# Designing a nanobody against RsfS

The target is ribosomal silencing factor RsfS from Staphylococcaceae.

Target sequence: MKSEALLEMMVDACDNKRAEDIMTFDVKDTSSVTDFYVICQGNSDRQVQAIADEIKEQAKEQDIEALVEGYREAKWILCDLNDVIIHVFHRPEREYYNLERLFKNGEHVDTRI

Starting nanobody, numbered sequentially along the chain: EVQLLESGGGEVQPGGSLRLSCAASGFTFSSYYMSWYRQAPGKQREWVSTINTDGITIYAESVKGRFTISRDNAKNTLYLQMSSLRAEDTAVYYCARHGDGFTAFFSGSRGAVWGQGTLVTVKP

This is the structural model for those sequences.
């Protein structure tokens, strides 16, 4: 599966669980570790976990085993799919960490309007 | 070859301060995101702080307001200023060079290059 198609699936997975403020970053020209980052948020620890569960399940359907960290605390869950890395935050933690500011402006990709 | 050498660890009383240093060589230091991680005995390695190439910083919630990451690109050195230290801060602290982007795993990072670590002991 091409990394762009995986990105679309993962953004859809986040949206299916009503993740908010989904941002994507194309880092193919600046990273050898992954092609894309996704940052999104949920409004409760249950929703954050549900988003991560959907990501993992859809990745598994494509024979991709997601590495998941931070699941139990559900404040900041990282889902590593190799070609796409997804950060799922509880809303207050997203505001605190402001992780998207670590990316250069030219890396931001508007895959959703 | 890429080398990261941590120093500045030691014993300190609760509420005390330490400054860790990480001397980098074998790569263009200013071009890489740099992080500190720590590992307490019997626990998984955990992320502490990251600084990007432009000096923008982020911190784990457990250390926010107490620790300050910084870098000196002219000296190829990464720093961690630790203050208000607590017993739960006792760990081996590792300097890490990220790959070509940010891949923070709370237990570790793919593509990272690691130092050997420096021990910080906060007496109970």
């Amino acid at each position: 599966m091409k990394s762009e198609a995986l990105l679309e699936m993962m953004v859809d997975a986040c949206d299916n669980k009503r993740a908010e403020d989904i941002m994507t970053f194309d880092v193919k020209d600046t990273s050898s570790v992954t092609d894309f980052y996704v940052i999104c948020q949920g409004n409760s620890d249950r929703q954050v976990q549900a988003i991560a569960d959907e990501i993992k399940e859809q990745a598994k359907e494509q024979d991709i085993e997601a590495l998941v960290e931070g699941y139990r605390e559900a404040k900041w869950i990282l889902c590593d799919l190799n070609d796409v890395i997804i950060h799922v935050f509880h809303r207050p933690e997203r505001e605190y960490y402001n992780l998207e500011r670590l990316f250069k402006n030219g890396e931001h990709v508007d895959t959703r309007i | 070859e890429v080398q990261l050498l941590e120093s500045g660890g030691g014993e300190v009383q609760p509420g005390g301060s330490l400054r860790l240093s990480c001397a980098a060589s074998g790569f263009t230091f200013s071009s890489y995101y740099m992080s500190w991680y720590r590992q307490a005995p019997g626990k998984q390695r955990e992320w502490v702080s990251t600084i990007n190439t432009d000096g923008i910083t982020i911190y784990a919630e457990s250390v926010k307001g107490r620790f300050t990451i910084s870098r000196d690109n002219a000296k190829n050195t990464l720093y961690l200023q630790m203050s208000s230290l607590r017993a739960e801060d006792t760990a081996v602290y590792y300097c890490a060079r990220h790959g070509d982007g940010f891949t923070a795993f709370f237990s570790g990072s793919r593509g990272a290059v690691w130092g050997q670590g420096t021990l910080v002991t906060v007496k109970p």

Every structure and every statement about binding here comes from prediction, not measurement.

## CDR3 and the target's strands

Q: What happens when the starting nanobody takes I58Y and F106N?

A: The predicted effect is strongly negative, so the start remains the current lead. Binder I58, in CDR2, rests against target L102, and F106, in CDR3, covers target strand residues E69 and W76. The mutant cannot be placed reliably, and either mutation could be responsible.

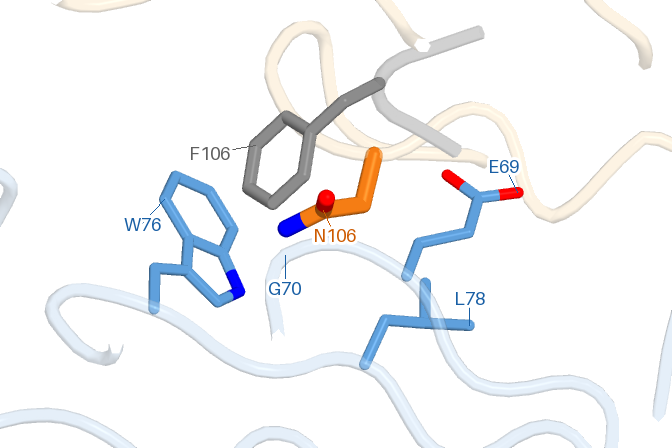
F106N near target E69, G70, W76 and L78, with the old side chain gray, the new one orange and target residues blue. Only one of the repeated predictions is pictured each time, with dashes for its possible hydrogen bonds; only those that persist from model to model count as bonds in the text.

Q: How do Y33W and A104L fare?

A: Their predicted effect is positive, and both are carried forward. In CDR1, Y33 hydrogen-bonds to the backbone of target L102, whereas W33 lies against target L102 and F103. Binder A104 has no stable partner, but leucine reaches target E69. Binder D54 also gains a hydrogen bond to target N105. Added nonpolar contact plausibly helps, though neither mutation can be credited alone.

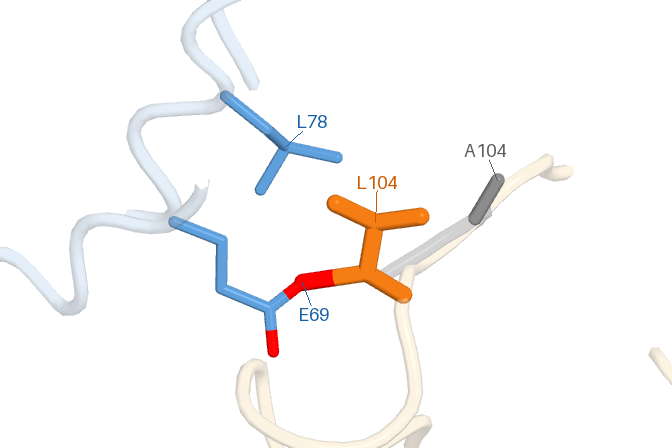
A104L beside target E69 and L78.

Q: What do G99W and F102L do within CDR3?

A: They have a negative predicted effect and are dropped. Binder G99 grazes target loop residues S32 and V33, while F102 leans on target W76. No dependable pose emerges for the mutant. Tryptophan may crowd the loop, or leucine may substitute poorly for the ring.

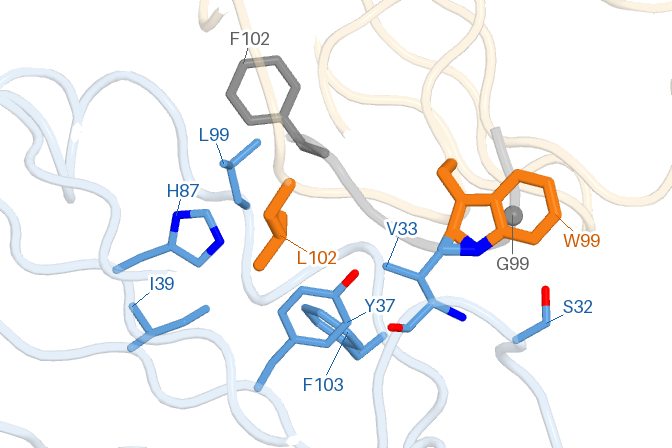
G99W and F102L among target S32, V33, Y37, H87, L99 and F103.

## The target's helix, strands and loops

Q: What follows from I56D in CDR2?

A: The predicted effect is negative, leaving the current lead unchanged. Isoleucine sits against target helix residues R101 and L102, which the shorter, charged aspartate only skims. Binder N52 also loses its packing with target L102, and D54 its bond to target N105. Looser CDR2 contact may explain the result in this design.

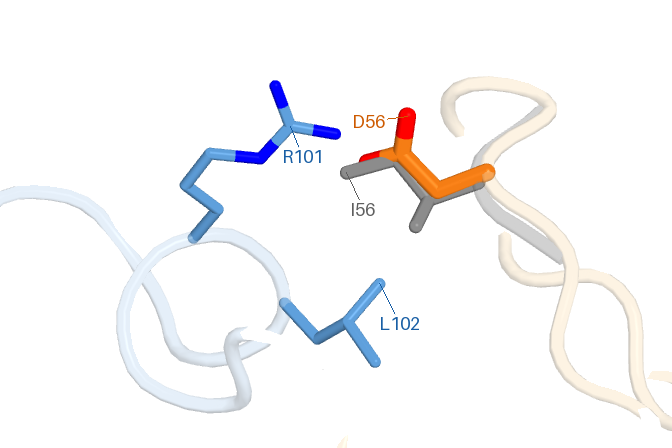
I56D near target R101 and L102, with the old binder overlaid on the new pose.

Q: How does the design respond to S107G and R110K in CDR3?

A: This step is strongly negative in the prediction and is discarded. Binder S107 hardly meets the target, but R110 forms a salt bridge with target D80 and hydrogen-bonds to N82 and the backbones of V33 and N82. Lysine keeps the charge without arginine's broad, hydrogen-donating guanidinium group. That loss is a likely cause, although the mutant yields no trustworthy pose to inspect.

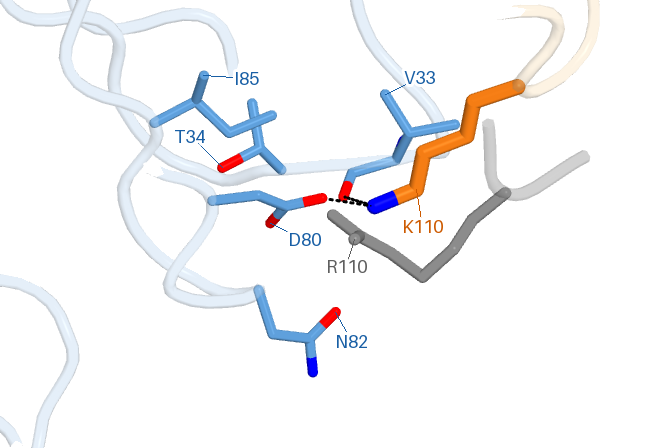
R110K among target V33, T34, D80, N82 and I85.

Q: What about F106R alone?

A: The predicted effect is positive, and R106 joins the current lead. Arginine retains the backbone hydrogen bond to target E69 but gives up phenylalanine's packing there. Binder F102 gains contact with target H87, while D54 loses its bond to target N105. A positive charge may suit the acidic E69 nearby, though no salt bridge appears.

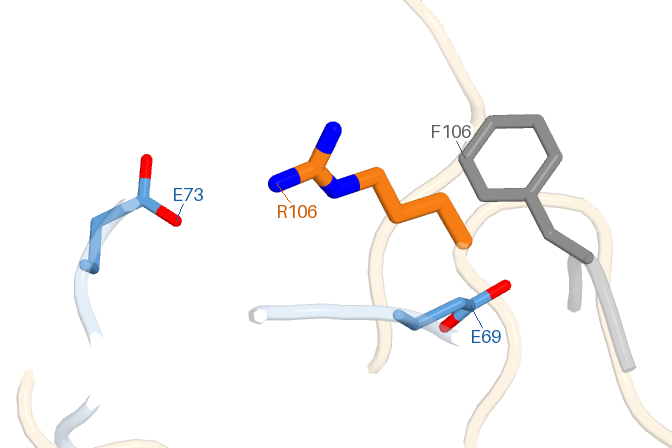
F106R near target E69 and E73, with the old binder overlaid on the new pose.

Q: What comes of pairing I56D with L104A?

A: Together they have a negative predicted effect, so neither stays. Binder D56 trades packing against target R101 and L102 for a salt bridge with target K104, and A104 loses leucine's faint touch on target E69 and L78. Although binder I58 gains target Y97, the hydrogen bonds from N52 to target L102 and R106 to target E69 vanish, as does F102's contact with target H87. The gains apparently fail to cover the losses.

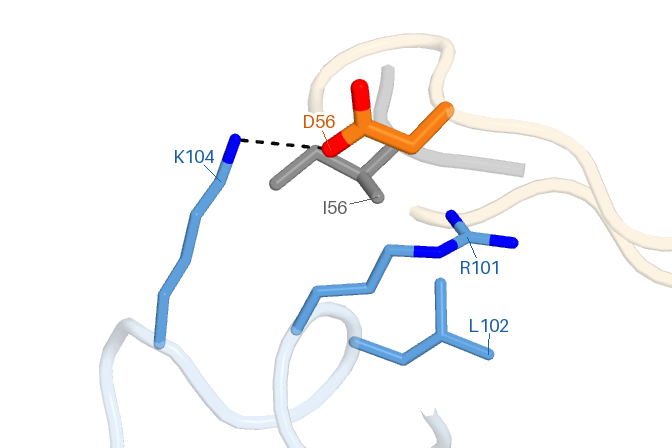
I56D beside target R101, L102 and K104.

Q: And I56E with R110H?

A: The predicted effect is strongly negative, and the current lead stands. The mutations replace both the isoleucine against target R101 and L102 and the arginine bonded to target V33, D80 and N82. Histidine, shorter and mostly neutral, seems unlikely to reproduce arginine's bonds, but the mutant's placement is too uncertain to tell.

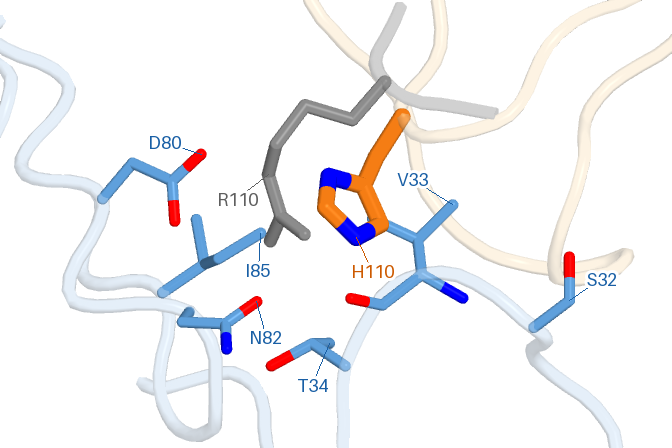
R110H near target V33, D80 and N82, with the variant overlaid on the earlier pose.

Q: Where do F102A and R110K take the design?

A: They are rejected, with a strongly negative predicted effect. Alanine loses the ring's contacts with target H87, L99 and L102. Binder K110 still touches target V33 and pairs with D80, but arginine's hydrogen bonds disappear. Elsewhere, binder T103 gains target Y37 and F105 stops packing against target E69. Keeping the salt bridge is not enough here, though either mutation could drive the decline.

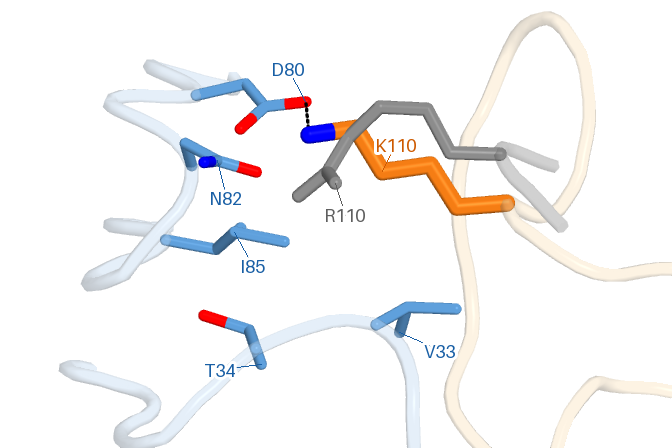
R110K beside target V33, D80 and N82.

## CDR2, CDR3 and the surface around target Y96 and L102

Q: What is the effect of Y59F and G99A?

A: It is predicted to be positive, and both enter the current lead. In CDR2, Y59 only brushes target Y96 and Y97, whereas F59 makes a backbone hydrogen bond to Y96. Binder A99 lightly touches target V33 as well as S32, and F102 leaves target H87. These small changes do not reveal which mutation matters.

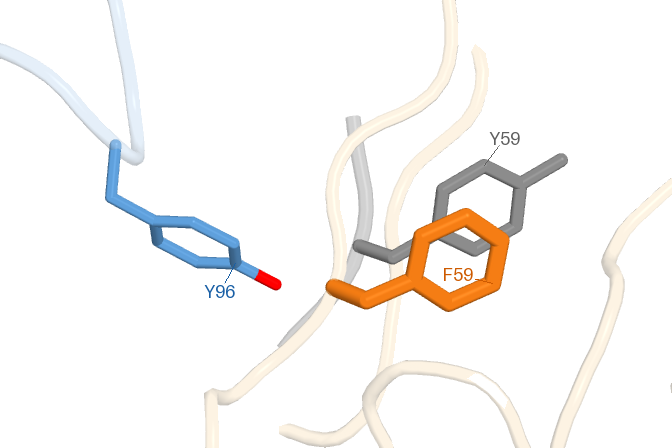
Y59F beside target Y96.

Q: How does I56F compare?

A: Its predicted effect is strongly negative, so isoleucine stays. Phenylalanine meets the same target residues, R101 and L102, while binder framework residue E61 loses contact with target Y96. The bulkier ring may disturb how the nanobody sits along the helix, but the contacts do not explain so large a drop.

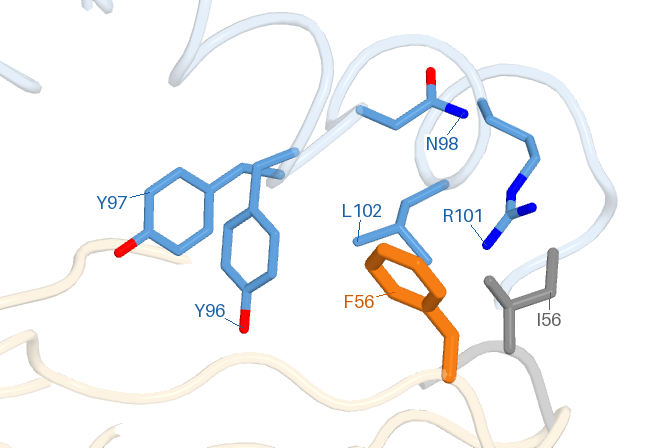
I56F among target Y96, Y97, N98, R101 and L102.

Q: What happens with F102Y and R106F?

A: The pair has a negative predicted effect and is set aside. Binder residue 102 moves from target W76 and L99 to V27, T30, Y37 and F103. Binder F106 keeps the backbone bond to target E69 and adds packing against E69, G70 and W76. Meanwhile, binder F105 and R110 lose packing against target E69 and N82, respectively. Undoing the favorable F106R may account for part of the cost.

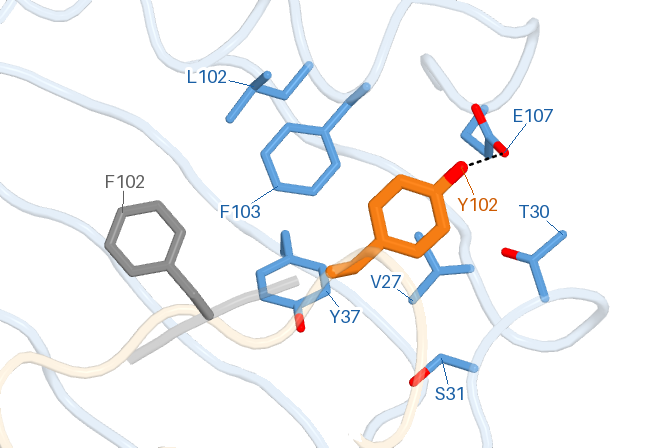
F102Y near target V27, T30, Y37 and F103, with the old binder overlaid on the new pose.

Q: What does the reversal F59Y do?

A: The predicted effect is neutral, and the current lead keeps F59. Tyrosine makes the same backbone bond to target Y96. Binder F102 exchanges target W76 for Y37, L102 and F103, and F105 loses packing against target E69. Since the hydroxyl seems to matter little, G99A probably supplies the earlier gain.

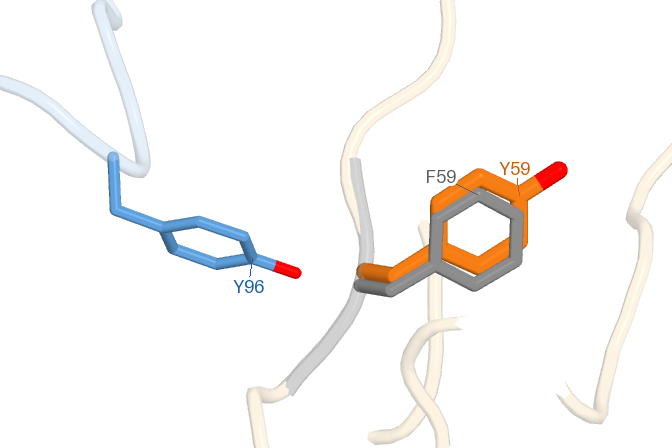
F59Y beside target Y96.

Q: How do W33V and G101L play out?

A: The predicted effect is strongly negative, and neither is kept. Valine loses tryptophan's hold on target L102, while binder residue 101, previously just grazing target Y37, now meets target L102 and F103. Binder F102 shifts from target W76 to Y37 and F103, D54 bonds to target N105, and E61 leaves target Y96. The new contacts may not replace the large CDR1 ring, or CDR3 may need glycine's flexibility.

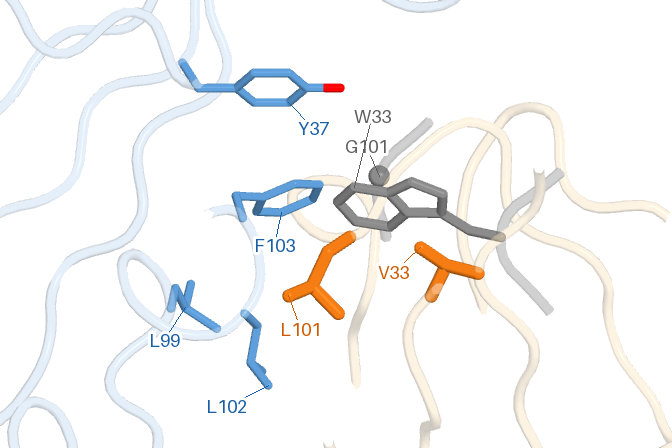
W33V and G101L among target Y37, L99, L102 and F103.

Q: What does I56D do in the current lead?

A: This step is about neutral in the prediction, and I56 is retained. Aspartate loses target R101 and only skims L102. Binder F102 leaves target W76 but gains packing against target Y37 and L102, plus a backbone bond to Y37. That rearrangement may offset the loss, suggesting that a mutation's cost depends on its background.

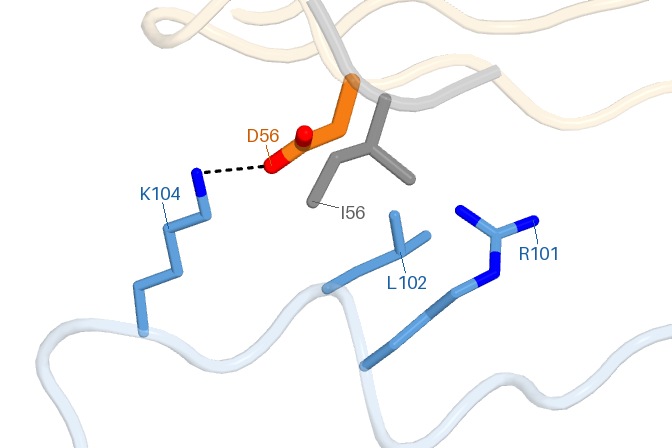
I56D near target R101, L102 and K104.

Q: What results from W33F with I56H?

A: Both are discarded, as their predicted effect is strongly negative. Binder F33 still meets target L102, but H56 keeps only target R101, and the pose shifts. Binder T57 loses its backbone bond to target R101, E61 leaves target Y96, and F102 swaps target W76 for F103. Binder R106 newly engages target W76, apparently without making up for the disruption along the helix.

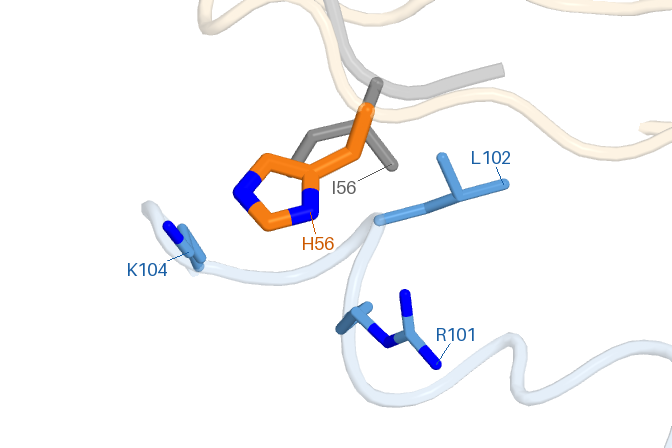
I56H beside target R101, L102 and K104.

## The whole interface

The best design carries W33, F59, A99, L104 and R106 from the mutations Y33W, Y59F, G99A, A104L and F106R. Their combined predicted effect is strongly positive relative to the start, and the modelled interface is moderately confident.

Final sequence: EVQLLESGGGEVQPGGSLRLSCAASGFTFSSYWMSWYRQAPGKQREWVSTINTDGITIFAESVKGRFTISRDNAKNTLYLQMSSLRAEDTAVYYCARHADGFTLFRSGSRGAVWGQGTLVTVKP

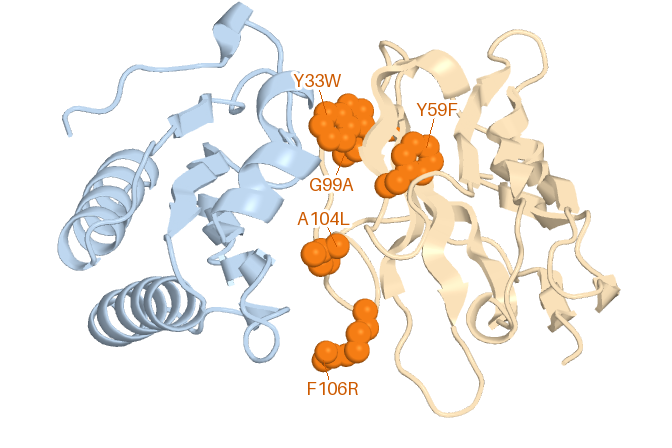
The final complex, with the target pale blue, the binder pale orange and side chains that differ from the start as orange spheres.

The predictions favor nonpolar cover around target L102, supplied by binder W33, I56 and I58. Backbone bonds from binder T57, F59 and E61 follow the target helix, and position 59 accepts phenylalanine or tyrosine. On the target's strands, they favor hydrophobic binder residues W47, F102, L104 and F105, with arginine at 106 near target E69. Beside the target's loops, they favor a small alanine at binder position 99 and an arginine at 110 that bonds to target V33, D80 and N82.

The predictions argue against phenylalanine at binder position 56, where aspartate is at best neutral. They also discourage shrinking W33 or replacing F102 or R110, although those changes are only ever tested alongside other mutations.